Fitting a helical minibinder to a DUF4116 domain-containing protein

A surface that mixes aliphatic and aromatic side chains with charged ones poses a double problem: a binder must shield the nonpolar groups from water without stranding the charges. The site considered here, on a DUF4116 domain-containing protein from Clostridioides, was such a surface, built mainly from helices.

Target sequence: MSQKESDLLRVKVDGLYLRNIVKQDHDICMEAVRENGIALFWVKEQTSEICIEAIKQNGEALEYVEEQTEEMCLIAVKQNGNALRYVKEQTEEMCLIAVKQNGNALKYVNKQTREICLEAIIQDFNAFNFIKWSDLEVPSNDLIGMFIKLTFKSREKEIL

Starting binder sequence: MSKSREELKELAIEMIELLMGPNPDPEEFEEVVDEVQDYIDNDADLEQLREGIEFFYDIAEALQ

A model of the two together, with the target as the first chain:
Amino acid sequence: MSQKESDLLRVKVDGLYLRNIVKQDHDICMEAVRENGIALFWVKEQTSEICIEAIKQNGEALEYVEEQTEEMCLIAVKQNGNALRYVKEQTEEMCLIAVKQNGNALKYVNKQTREICLEAIIQDFNAFNFIKWSDLEVPSNDLIGMFIKLTFKSREKEIL
Amino acid sequence: MSKSREELKELAIEMIELLMGPNPDPEEFEEVVDEVQDYIDNDADLEQLREGIEFFYDIAEALQ
């Protein structure tokens, strides 16, 4: 059995074994990230294909991507809304996808908009606690304070 | 212009009614309404005010 054949068999069982492989050819990296997307951390020469396979296995593998593309980010947030925290250049589309999948991903939105906040709250009211009012061009801090007060009063009545 | 502020006051009252429910304390309701109407009357940037109140209304409605 060749060294390559032995290495392929090993990473198919345990993708993180990639850390021990000196000659990382494309096939070995692909099999490693297919088994465990986090193995991307040990990939020395990242290609788009390897990164995408890692992200498909585990959206949090986006953390280890050196040069993110829009495609990679969209795949990651569709798979796991919390992957938004690893997106270097967020778009509104990515943010909307993330909060519709998990409203609490609102805490990872770099520049909130009213639409993103509303979609997050519709998904999960707990997202209300993550609104960055300074990102939103709303009229005044006093009016914001009154609205927050009334909103939490409403929720207290609903719980009881 | 005048009509626009009155439209905002109507929307704000609807928002307050959604949040406070069907039988609010009348004194508390009047106090909140008066405070919000004062902001609407005195804010120079009517378009920003409209967008903010519309956003608050959308949240209040979503919570129902």

The binder had 64 residues in three helices, so every residue numbered above 100 belongs to the target. Each mutant was compared with the parent sequence, meaning the best design up to that point. All structures and outcomes were computed, and none was checked by experiment.

Mutant 1. M20F, G52A and E61K were made together. M20 had touched target L150, G52 had only grazed V138 and P139, and E61 had no lasting target contact. Predicted binding was improved, and this became the parent sequence. F20 kept the L150 contact and a backbone hydrogen bond to K157, A52 rested against V138, and K61 remained unengaged. The added methyl group at 52 may have filled a small gap, although its contribution was not isolated.

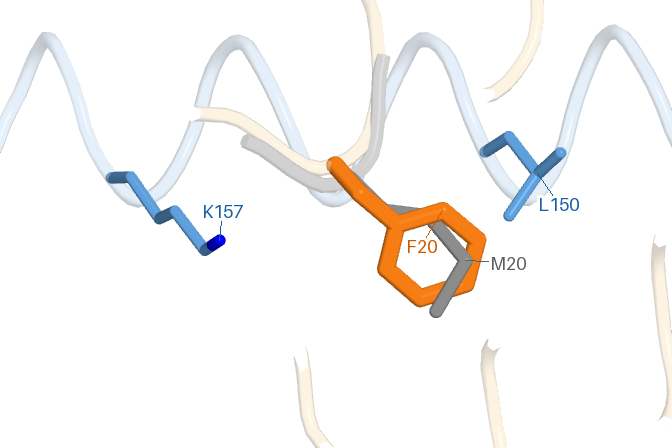
M20F beside target L150 and K157, with the old side chain gray, the new one orange and target residues blue. In every panel, a dashed line is a polar contact in that particular model; a bond that most other predictions lack is treated as absent in the text.

Mutant 2. E51I removed a glutamate that formed a salt bridge with target R114, and I53V shortened a residue with no consistent target contact. The mutant ranked higher, and both substitutions were carried forward. I51 lay against E137 and V53 met F147, while binder V36 also reached L143 and F147. Closer nonpolar packing may have outweighed the lost ion pair, but neither substitution could be credited alone.

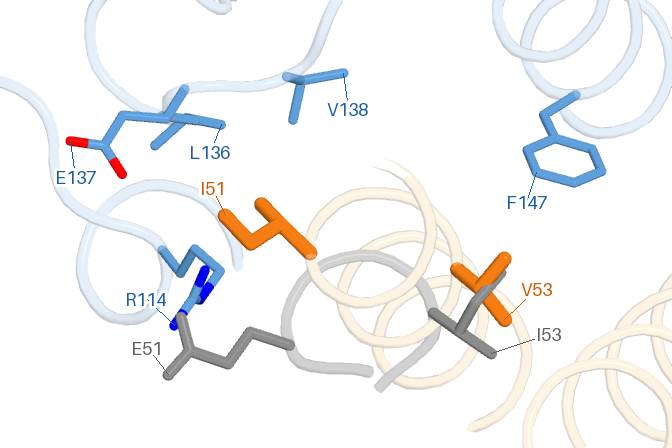
E51I and I53V with target R114, L136, E137, V138 and F147.

Mutant 3. I51F, V53I and F56Y were combined. I51 had touched E137, V53 had touched F147, and F56 had sat among target F128, W133, I144, F147 and I148. Predicted affinity was much lower. F51 spread over R114, L136 and V138, I53 only brushed L143, and Y56 lost F128 and I148. A hydroxyl group may suit that nonpolar pocket poorly, though all three substitutions added bulk.

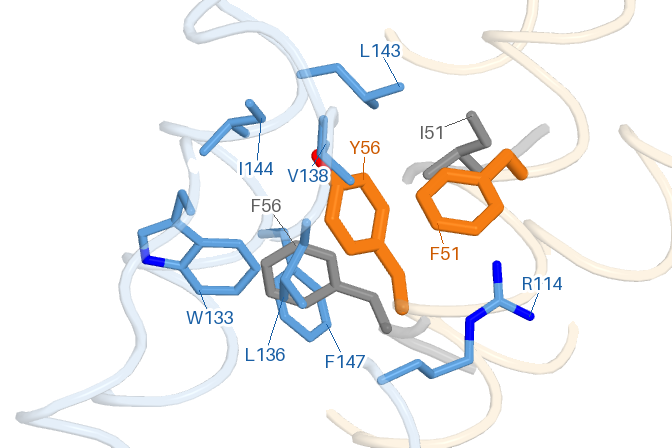
F56Y and I51F amid target residues including R114, W133, V138 and F147.

Mutant 4. F20P replaced the ring that lay on target L150. The modelled interaction became far weaker, and the binder could not be placed reliably. Proline lacks an amide hydrogen and restricts the backbone, so it probably distorted this end of helix 1 as well as removing nonpolar surface.

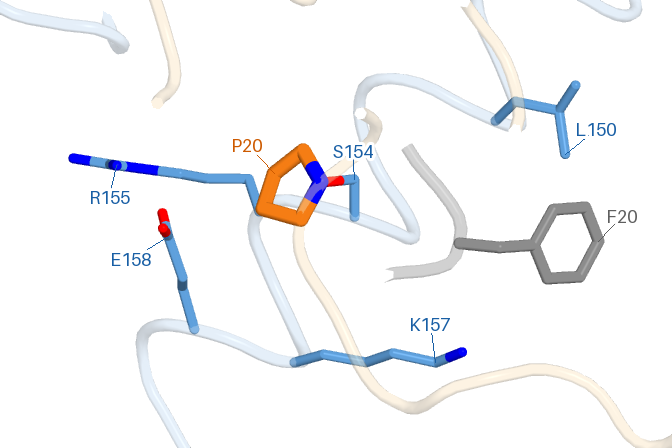
F20P laid onto the parent's pose, near target L150, S154 and K157.

Mutant 5. F56I altered only the residue enclosed by target F128, W133, I144, F147 and I148. The mutant ranked far lower. I56 touched L143 and F147 but missed the rest of the pocket. Hydrophobicity alone seemed insufficient: a short, branched chain could not reproduce the reach and flat faces of a phenyl ring.

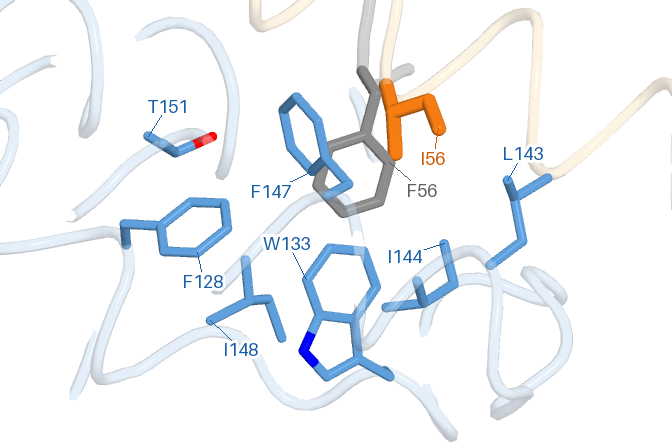
F56I among target residues including F128, W133, L143 and F147.

Mutant 6. I59E put a carboxylate where isoleucine had contacted target I121 and F128. The substitution was computed to be highly unfavorable, and no dependable complex emerged. Burying a charge between these nonpolar residues would probably strip it of water without supplying a partner.

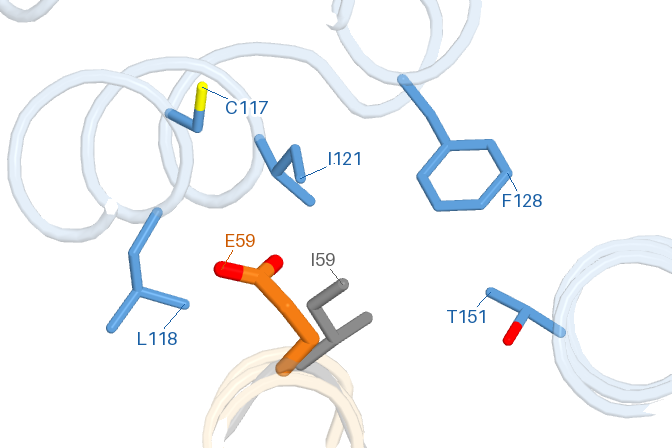
I59E superimposed on the parent's pose, near target L118, I121 and F128.

Mutant 7. E28Q neutralized the salt-bridge partner of target K153, while A52R enlarged a residue lying against I144. Predicted binding was greatly reduced, and the binder's position became uncertain. Loss of the ion pair, crowding by arginine or both could have been responsible.

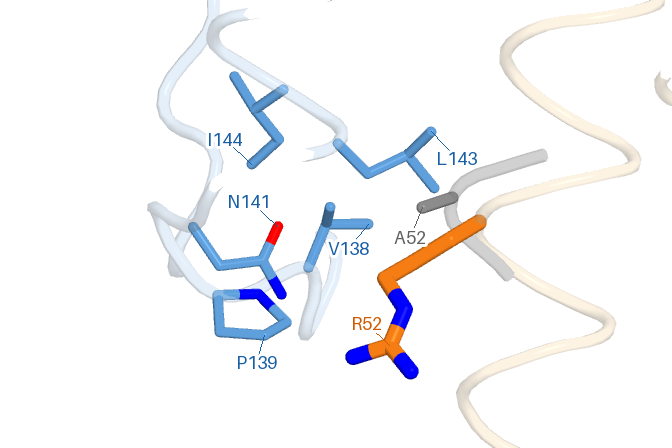
A52R near target V138, P139, N141, L143 and I144.

Mutant 8. F55Y and L63Q made helix 3 more polar. F55 had nestled among target R114, C117, I131, W133 and L136, and L63 had touched F125. Predicted affinity was far lower, with no trustworthy arrangement of the two chains. Both substitutions plausibly raised the cost of excluding water, but their effects could not be separated.

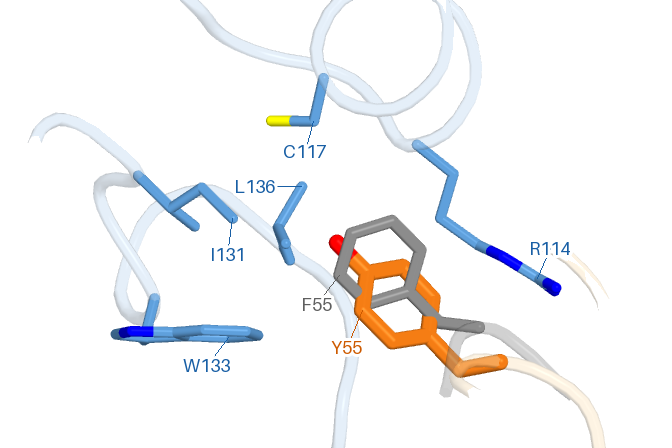
F55Y with target R114, C117, I131, W133 and L136.

Mutant 9. F20E and I51E introduced acids at positions touching target L150 and E137, respectively. The modelled interaction became much weaker. E20 only skimmed L150, K153 and K157, whereas E51 regained its salt bridge to R114; binder A52 also lost I144. The restored ion pair apparently did not repay the lost nonpolar contacts.

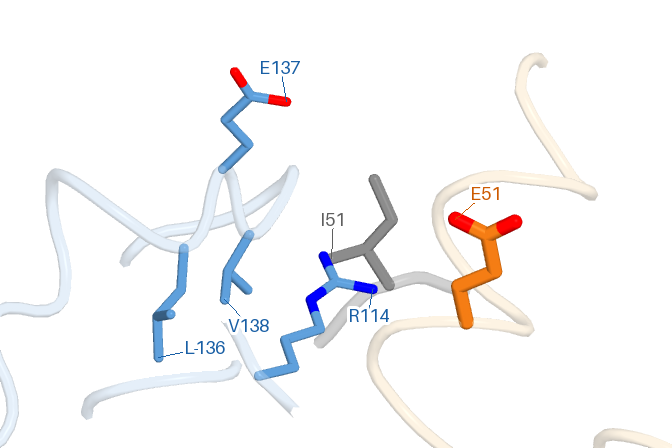
I51E beside target R114, L136, E137 and V138.

Mutant 10. F56K placed an amine in the position surrounded by target F128, W133, I144, F147 and I148. It ranked far below the parent sequence and gave no well-defined binding mode. Lysine can interact favorably with aromatic rings, but here the cost of burying its charge and losing the phenyl group probably dominated.

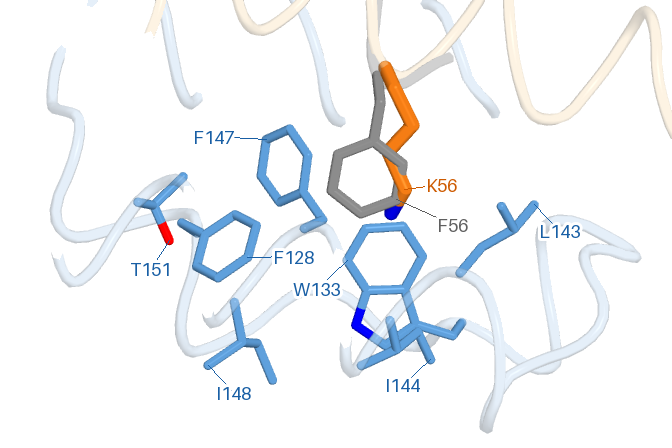
F56K among target residues including F128, W133, I144 and F147.

Mutant 11. L19K, L49F and L63H came together. L19 had contacted target L150, T151 and S154, with a backbone hydrogen bond to the last; L49 had touched L143, and L63 had touched F125. Predicted binding was sharply reduced. K19 hydrogen-bonded to the T151 backbone, F49 extended to M146 and F147, and H63 scarcely reached F125. Binder F20 and V36 also lost contacts, suggesting that the new interactions came at the expense of the wider fit.

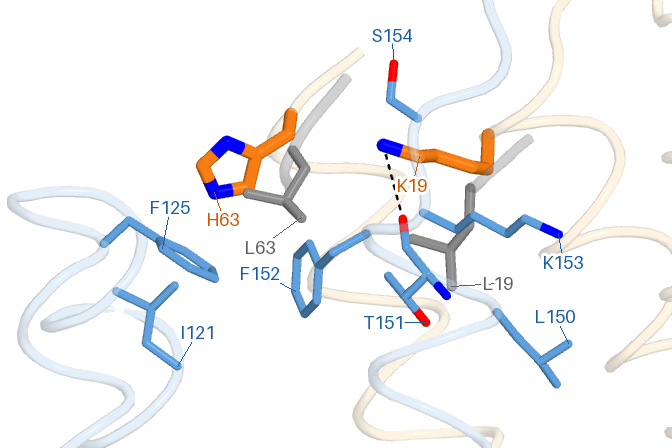
L19K and L63H with target residues including F125, L150, T151 and S154.

Mutant 12. Q48D, I51E and A52L changed residues that had touched target P139, E137 and I144, respectively. The combination was computed to be strongly unfavorable. D48 stayed on P139, E51 paired with R114, and L52 contacted V138, P139, L143, I144 and F147. However, binder V36 lost L143 and I59 lost F128. Leucine may have wedged the surfaces apart, although the added acids could also have contributed.

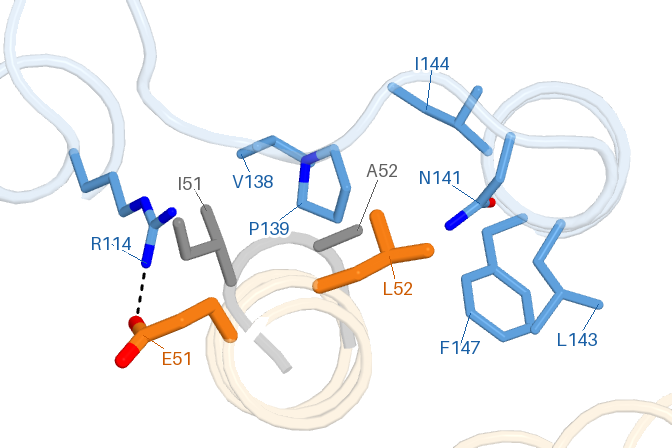
A52L and I51E near target residues including R114, V138, L143 and I144.

Mutant 13. V53Y enlarged the valine next to target F147. Predicted affinity was much lower. Y53 touched L143 instead, while the binder lost the contacts of A52 with I144, F56 with F128 and A62 with I122. Losses spread along helix 3 suggested that the large ring had shifted the whole helix.

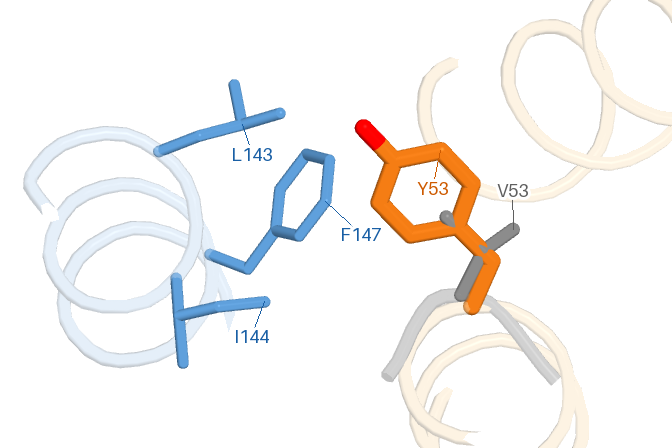
V53Y beside target L143, I144 and F147.

Mutant 14. M15V and L19V shortened residues in helix 1, where M15 had touched target F147 and L19 had spanned L150, T151 and S154. The mutant ranked much lower. V15 retained F147, but V19 kept only L150 and lost the backbone hydrogen bond to S154; binder V53 also left F147. Valine's shorter reach and lower helix propensity were both plausible causes.

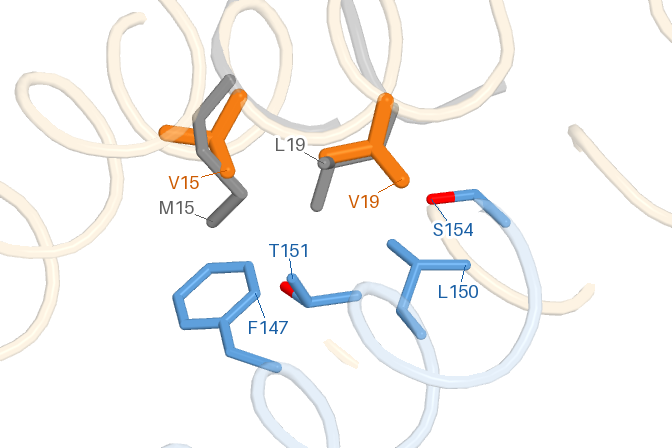
L19V and M15V with target F147, L150, T151 and S154.

Mutant 15. L19F, F56V and D58E were combined. L19 had lain along target L150, T151 and S154, F56 had filled the pocket around W133 and F147, and D58 had touched L118. The modelled interaction became far weaker, leaving no reliable geometry to inspect. Removal of the ring at 56 was a likely contributor, given F56I, but the other substitutions could not be cleared.

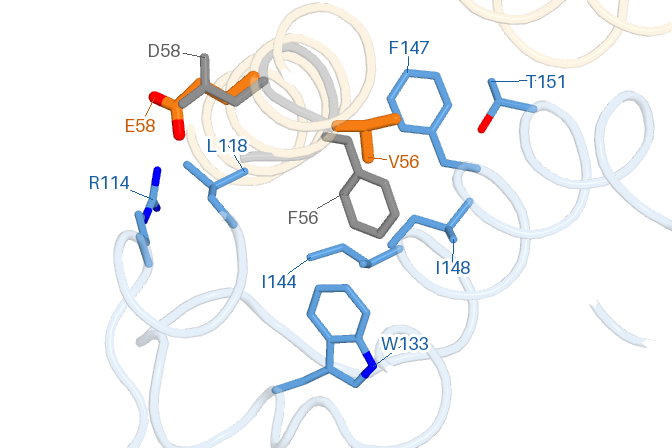
F56V and D58E near target residues including R114, L118, W133 and F147.

Mutant 16. A52R, this time alone, replaced the methyl group against target I144. Predicted binding was greatly reduced, and the binder found no convincing placement. Arginine alone was thus enough to produce a loss like that of mutant 7. Together with A52L, this suggested a space too tight for large side chains.

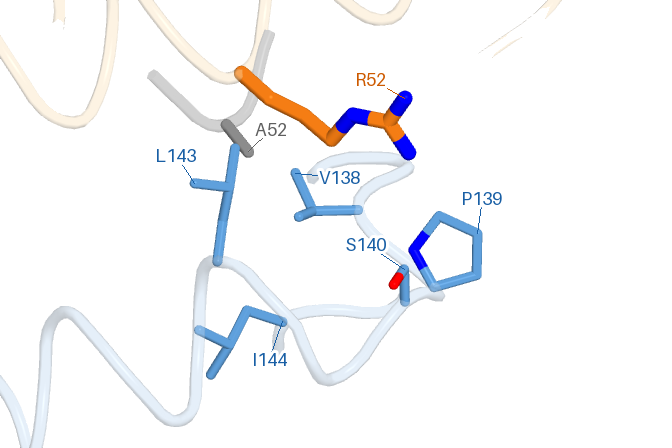
A52R with target V138, P139, S140, L143 and I144.

Mutant 17. V36A trimmed a helix 2 residue that had contacted target L143, M146 and F147. Predicted affinity was higher, and the substitution was kept. A36 touched only F147, but binder I16 now reached F147 and L150, and V32 met M146. The smaller side chain probably let neighboring residues settle closer to the target.

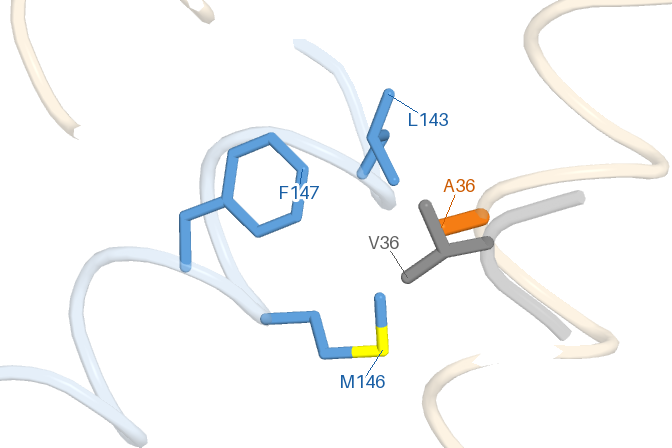
V36A beside target L143, M146 and F147.

Mutant 17 was the best design overall and ranked far higher than the start. It carried M20F, V36A, E51I, G52A, I53V and E61K.

Final binder sequence: MSKSREELKELAIEMIELLFGPNPDPEEFEEVVDEAQDYIDNDADLEQLRIAVEFFYDIAKALQ

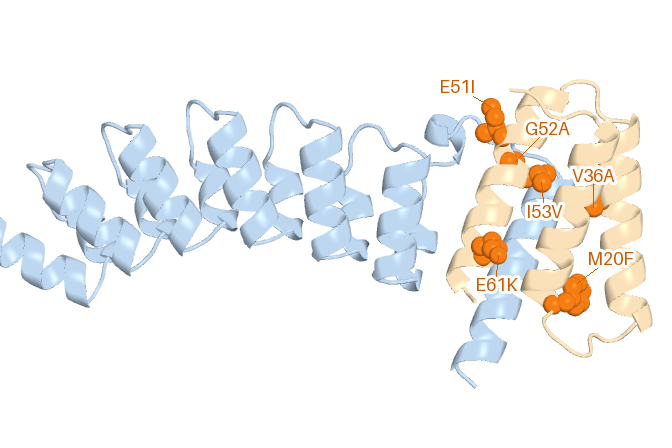
The final complex, with the target pale blue, the binder pale orange and side chains that differ from the start as orange spheres.

The predictions favored a nonpolar face on binder helix 3. Its clearest requirements were F56, in the pocket formed by target F128, W133, I144, F147 and I148, and a hydrophobic residue such as I59 against I121 and F128. F55 near W133 and L63 on F125 extended this face, though they were changed only in combinations. On helix 1, the favored design placed M15 and I16 on F147, and L19 and F20 on L150. Salt bridges joined binder E28 to K153, and E54 and D58 to R114, but their separate value was not established.

Between the large side chains, the predictions favored small ones: alanine at 36 and 52, and valine at 53. They disfavored bulk at 52 or 53, charge at 56 or 59, and proline at 20. Designs with isoleucine at 51 also ranked above their glutamate counterparts, always alongside other changes, suggesting that a salt bridge there was not worth the sacrifice of close nonpolar fit.